Designing an antibody Fv against a Sphingobium ferredoxin

The target was the 3-phenylpropionate/trans-cinnamate dioxygenase ferredoxin subunit from an unclassified Sphingobium: MSYYGSLGSDSDAGGETVRIRVCDAEEVEVGRYRCFSEGKLSFLLCNVKGVVHAIINECTHMKVPLDGGRQFGKDFICPVHGARFDIASGKALAGAAVARLKTFPATIEGGVVVVELPTAAIGRTD

The starting Fv, numbered sequentially along VH and along VL, was: VH: QVQLVQSGAEVKKPGASVKVSCKASGYTSRFAVIHWVRQAPGQGLEWMGEIIPGYDIINYNEKFNTRVTMTRDTSTSTVYMELSSLRSEDTAVYYCVLSYLNEDGYNVYYWGQGTTVTVSS VL: DIQLTQSPSFLSASVGDRVTITCSASTSILTIEWYQQKPGKAPKLLIYTTSNLDSGVPSRFSGSGSGTEFTLTISSLQPEDFATYYCHQRNSYPFTFGQGTKLEIK

All structures here were computed, and every verdict on binding came from a prediction about the interface rather than a measurement.

The first design, VH p.Leu101Tyr + VH p.Asn102Glu + VL p.Tyr93Gln, ranked far worse than the starting Fv, which served as the template (the best design so far). VH Leu101 had rested against target Gly69, Arg70, Ile77 and Pro79, VL Tyr93 had covered target His61, and VH Asn102 had only grazed target Arg70. The new complex could not be modelled reliably, so crowding by the new tyrosine and loss of the VL ring were only possible causes.

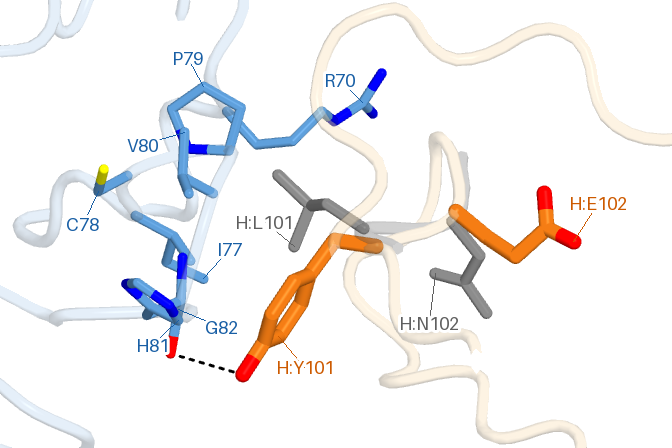
VH p.Leu101Tyr + VH p.Asn102Glu near target Arg70, Ile77 and Pro79, with old side chains gray, new ones orange and target residues blue. Each close-up shows one of several predicted models, with close polar atoms joined by dashes; the text goes by what most predictions agree on, which may be fewer bonds.

VH p.Ile52Val + VH p.Leu101His was computed to be unfavorable. In the template, VH Ile52 lay against target Met62 and Val80. Valine is a carbon shorter, while histidine put a polar ring where leucine had met target Ile77 and Pro79. Either could have weakened hydrophobic packing, but no dependable structure emerged to show it.

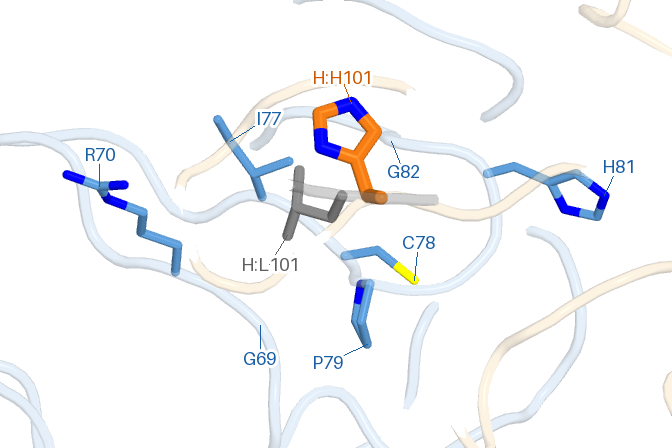
VH p.Leu101His beside target Arg70, Ile77 and Pro79.

With VH p.Val33Thr + VL p.Thr31Ile, the design ranked far worse, and its position on the target was uncertain. VH Val33 had touched target Val80, a nonpolar neighbor with little to offer a hydroxyl group. VL Thr31 had contacted target Ala94 and hydrogen-bonded to the backbone of Gly95, which an isoleucine side chain cannot do. Polarity may therefore have been mismatched at both sites.

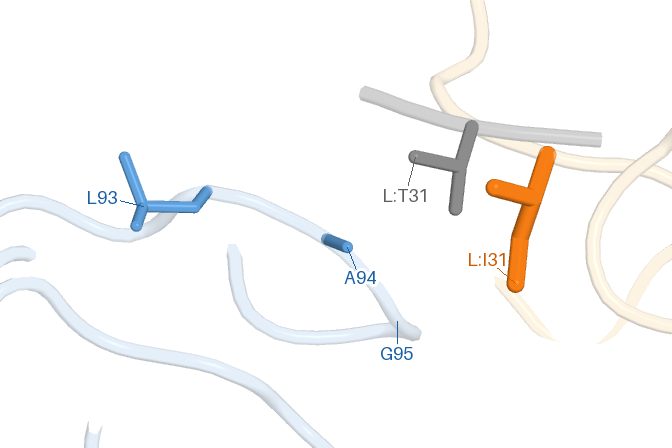
VL p.Thr31Ile next to target Leu93, Ala94 and Gly95.

The pair VH p.Glu50Val + VH p.Tyr55Leu ranked worse than the template. Valine removed the carboxylate that had hydrogen-bonded to target His81, and leucine replaced a ring lying against target Val64 and Pro65. Aromatic rings often pack well on proline, so both losses plausibly mattered, although the new contacts could not be established.

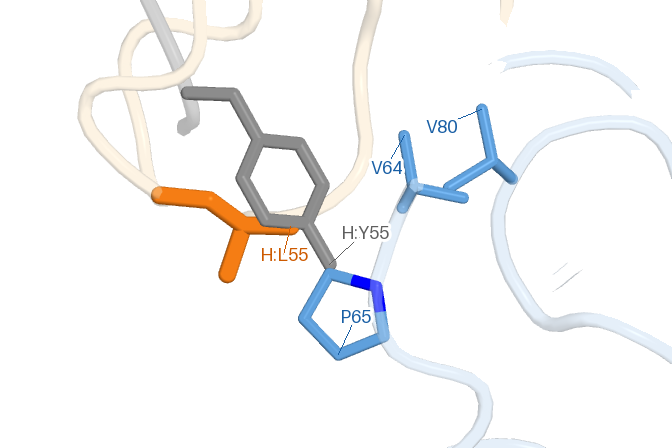
VH p.Tyr55Leu with target Val64, Pro65 and Val80.

VH p.Ile52Gly + VL p.Phe95Leu was computed to be strongly unfavorable and gave no trustworthy arrangement of the complex. Glycine left no side chain to meet target Met62 and Val80, and may also have loosened CDR-H2. Leucine took away the VL ring that had contacted target His61 and His81. The two effects could not be separated.

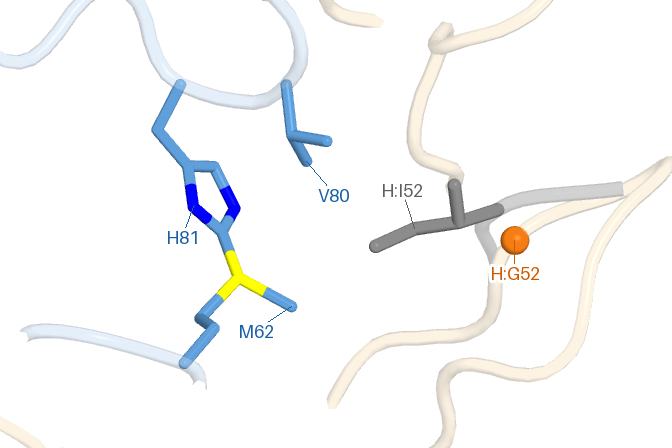
VH p.Ile52Gly near target Met62, Val80 and His81.

A design carrying VL p.Thr31Met + VL p.Asn91Phe ranked worse. Where the asparagine had made only glancing contacts, VL Phe91 packed against target Val98 and used its backbone to hydrogen-bond to target His61. VL Met31, however, kept neither of threonine's contacts with target Ala94 and Gly95. VH Val33, Ile57 and Leu101 also lost touch with target Val80, Met62 and Gly69, respectively. Losses across the interface apparently outweighed the local gain.

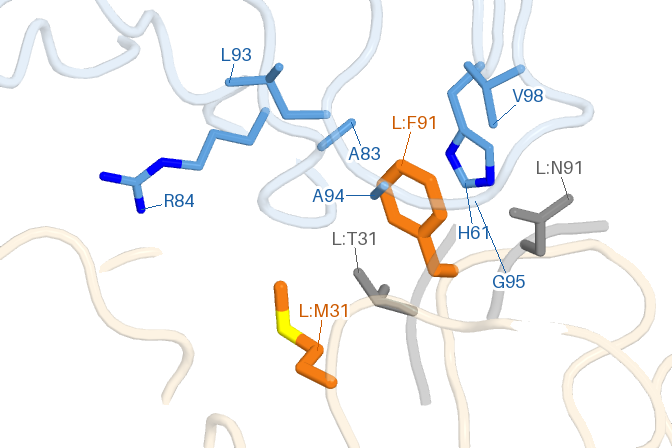
VL p.Thr31Met + VL p.Asn91Phe among target His61, Ala94, Gly95 and Val98.

Combining VH p.Ile57Val + VL p.Thr31Ile produced a design that ranked far worse and could not be placed with confidence. The VH change shortened a side chain that had reached target Met62, and the VL change again removed the hydroxyl near target Gly95. Both designs with VL Ile31 had fallen sharply, which cast suspicion on it, although it was never tested alone.

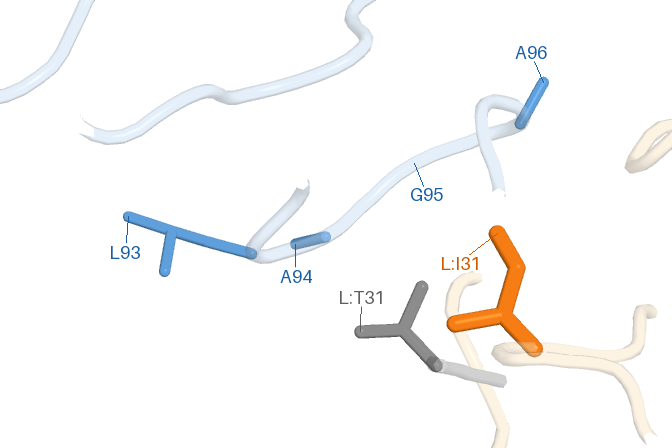
VL p.Thr31Ile alongside the target loop from Leu93 to Ala96.

VL p.Leu30Val + VL p.Thr31Tyr was computed to be unfavorable. VL Leu30 had lain along target Ala92, Leu93 and Ala94. Valine may have had too little reach there, and tyrosine may have been too long to reproduce threonine's bond to the target backbone. The model was too uncertain to check either idea.

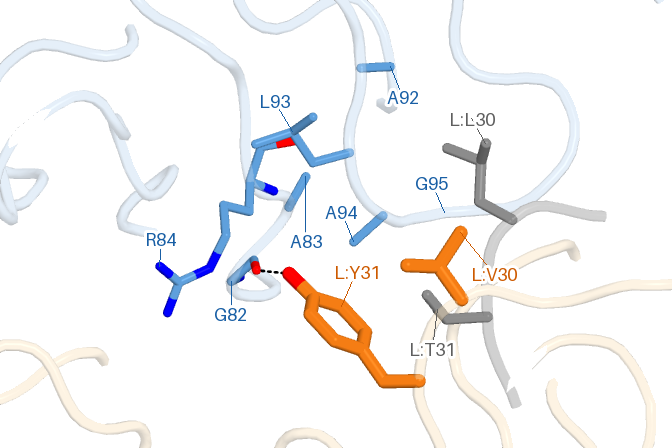
VL p.Leu30Val + VL p.Thr31Tyr by target Ala92, Leu93, Ala94 and Gly95.

The triple change VH p.Glu50Gly + VH p.Leu101Ile + VH p.Tyr106Ser ranked far worse, with no reliable binding geometry. It removed the acidic partner of target His81 and moved the branch point of the side chain facing target Ile77 and Pro79. VH Tyr106 had made no consistent target contact, so any cost there may have been indirect, perhaps through the shape of CDR-H3.

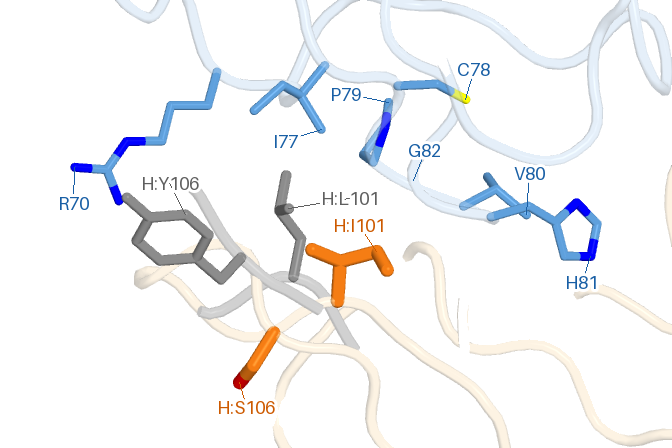
VH p.Leu101Ile + VH p.Tyr106Ser near target Arg70, Ile77 and Pro79.

For VL p.Leu30Ser + VL p.Arg90Pro, the computed effect was unfavorable. VL Ser30 kept target Ala94 and gained a hydrogen bond to the Gly95 backbone, but gave up Ala92 and Leu93. VL Pro90 lost arginine's bond to the target His81 backbone and merely brushed Ala96. Contacts also disappeared between VH Leu101 and target Arg70, VH Asn107 and target Gly82, and VL Thr31 and target Ala94. The new bond seemed poor compensation.

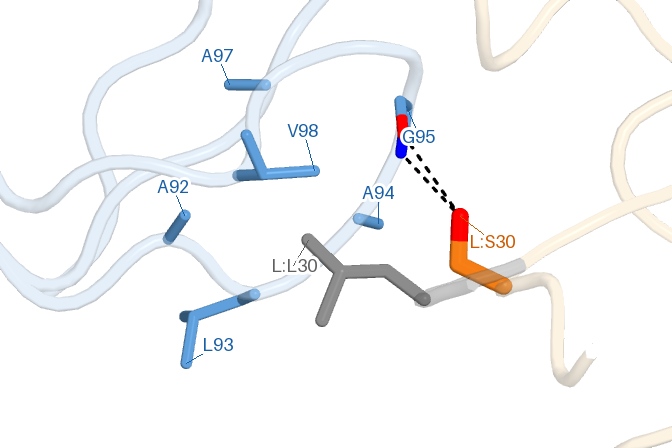
VL p.Leu30Ser with target Ala92, Leu93, Ala94 and Gly95.

VH p.Asn107Ser + VL p.Arg90Met ranked about level with the template, which remained the starting Fv. The old side chains had hydrogen-bonded to the target backbone at Gly82 and His81, respectively. Serine now only skimmed those residues, methionine packed against His81, and VH Leu101 lost target Gly69. Those hydrogen bonds thus appeared dispensable, perhaps because the new packing offset their loss.

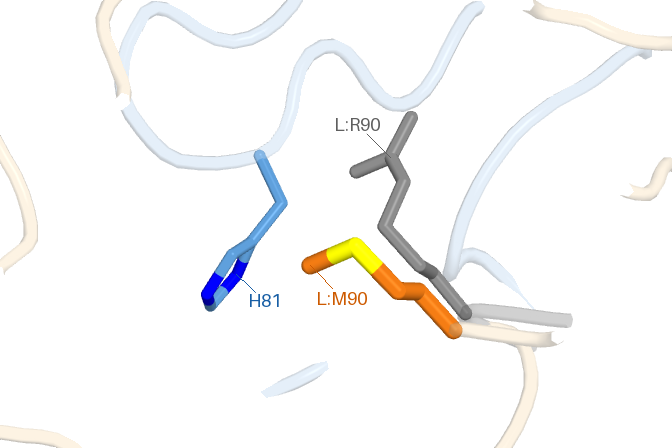
VL p.Arg90Met beside target His81.

VL p.Thr31Asp + VL p.Asn91Ala ranked better and became the template. VL Asp31 preserved both the contact with target Ala94 and the hydrogen bond to the Gly95 backbone, and added packing against Gly95. VL Ala91, like the asparagine, touched the target only lightly, while VH Leu101 lost target Gly69. A short hydrogen-bond acceptor plausibly suited this target loop better than isoleucine, methionine or tyrosine had, though the alanine could also have contributed.

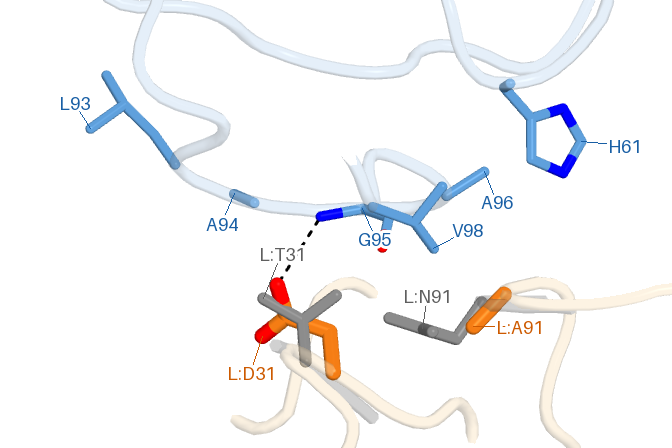
VL p.Thr31Asp + VL p.Asn91Ala near target His61, Ala94, Gly95 and Val98.

On this template, VH p.Tyr55Arg + VH p.Glu103Lys + VL p.Phe95Lys was computed to be strongly unfavorable. VH Tyr55 had covered target Val64, Pro65 and Val80, the VH Glu103 backbone had bonded to target Arg70, and VL Phe95 had met target His61 and His81. No convincing complex was obtained, but positive charges were probably poor partners for a nonpolar patch, an arginine and a pair of histidines.

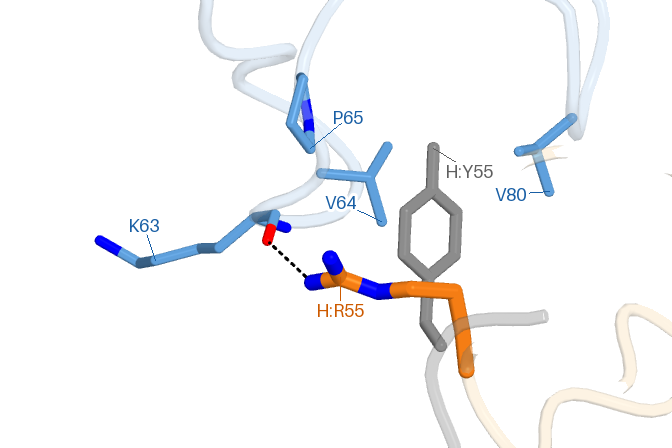
VH p.Tyr55Arg near target Lys63, Val64, Pro65 and Val80.

The design with VH p.Leu101Phe + VH p.Gly105Ser ranked worse. Phenylalanine lay against target His81 and Gly82 instead of leucine's partners Arg70, Ile77 and Pro79. VH position 105 traded faint contact with target Phe72 and Ile77 for faint contact with Arg70. Elsewhere, VH Ile57 gained target Val64 and VL Leu30 lost target Leu93. The larger ring may not have fitted leucine's site, or replacing glycine may have altered the loop.

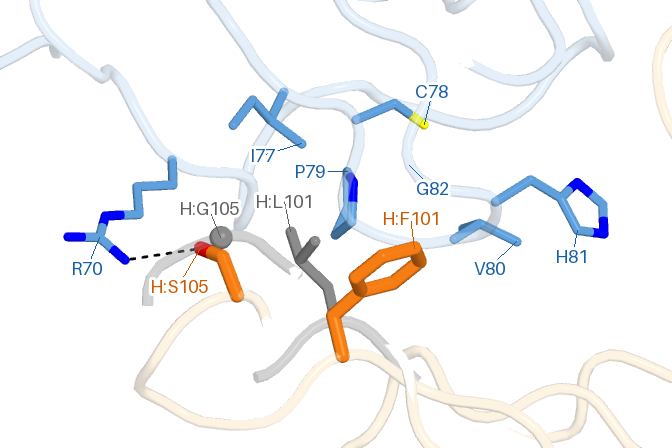
VH p.Leu101Phe + VH p.Gly105Ser with target Arg70, Ile77, Pro79, His81 and Gly82.

VH p.Asn107Leu + VL p.Arg90Met was computed to be favorable, and both changes joined the template. VH Leu107 exchanged the bond to the target Gly82 backbone for packing against His81. VL Met90 also packed against target His81, and its backbone kept the bond to target His61 that arginine had made in this template. VL Leu30 lost a contact with target Ala97. The same methionine had brought no gain alongside VH Ser107, suggesting that leucine's larger nonpolar surface mattered, although those designs also differed at VL positions 31 and 91.

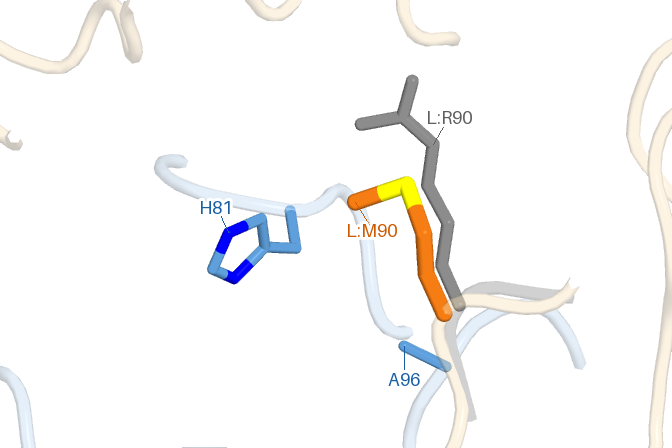
VL p.Arg90Met near target His81 and Ala96.

With VH p.Glu103Pro + VL p.Ile32Val + VL p.Phe95Asp, the design ranked better, and all three changes were kept. VH position 103 only grazed target Arg70 and Phe72 before and after, and VL position 32 had no stable target contact in either form. VL Asp95 gave up the ring's packing against target His61 and His81. Meanwhile, VH Leu107 gained target Gly82, VL Leu30 gained target Val98, and VL Met90 shifted from target His81 to Ala96. These contacts did not clearly explain the improvement; stiffening of CDR-H3 by proline was one possibility.

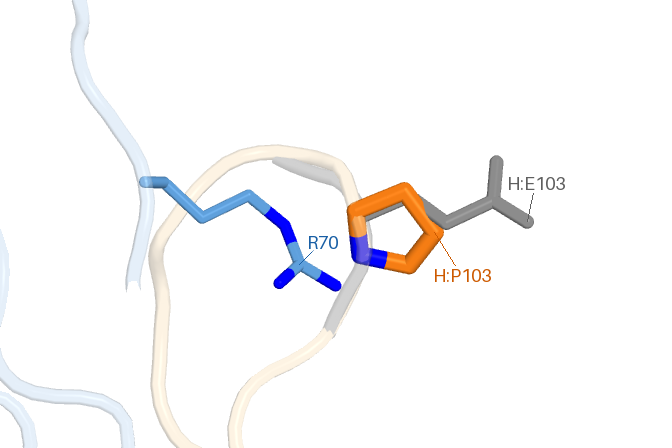
VH p.Glu103Pro next to target Arg70.

That design was the best overall, ranking far better than the starting Fv with a confidently predicted interface. It carried VH p.Glu103Pro + VH p.Asn107Leu + VL p.Thr31Asp + VL p.Ile32Val + VL p.Arg90Met + VL p.Asn91Ala + VL p.Phe95Asp.

Its sequence was: VH: QVQLVQSGAEVKKPGASVKVSCKASGYTSRFAVIHWVRQAPGQGLEWMGEIIPGYDIINYNEKFNTRVTMTRDTSTSTVYMELSSLRSEDTAVYYCVLSYLNPDGYLVYYWGQGTTVTVSS VL: DIQLTQSPSFLSASVGDRVTITCSASTSILDVEWYQQKPGKAPKLLIYTTSNLDSGVPSRFSGSGSGTEFTLTISSLQPEDFATYYCHQMASYPDTFGQGTKLEIK

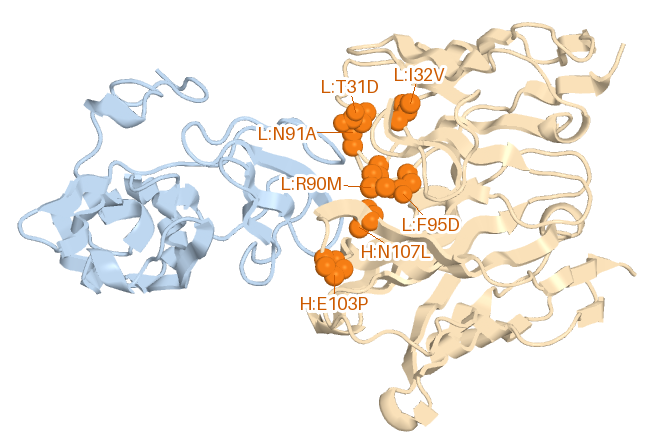
The whole final complex, with the target pale blue, the binder pale orange and side chains that differ from the start as orange spheres.

Against this target, the predictions favored largely nonpolar packing with well-placed hydrogen bonds. VH Phe31, Val33, Ile52, Tyr55 and Ile57 covered the target patch formed by Met62, Val64, Pro65, Pro79 and Val80, and VH Leu101 met target Ile77 and Pro79. Target His81 had an acidic partner in VH Glu50 and an aliphatic neighbor in VH Leu107, while target His61 met the ring of VL Tyr93 and the backbone of VL Met90. Along the target loop from Ala92 to Val98, the favored pairing was hydrophobic VL Leu30 with a short polar residue at VL position 31, able to bond to the target Gly95 backbone.

The predictions disfavored designs that shortened the aliphatic contact residues, replaced VH Glu50, Tyr55 or Leu101, put a bulky hydrophobic residue at VL position 31, or added several positive charges. An aromatic ring at VL position 95 was not required. Because every design combined changes, these preferences applied more securely to the combinations than to any single residue.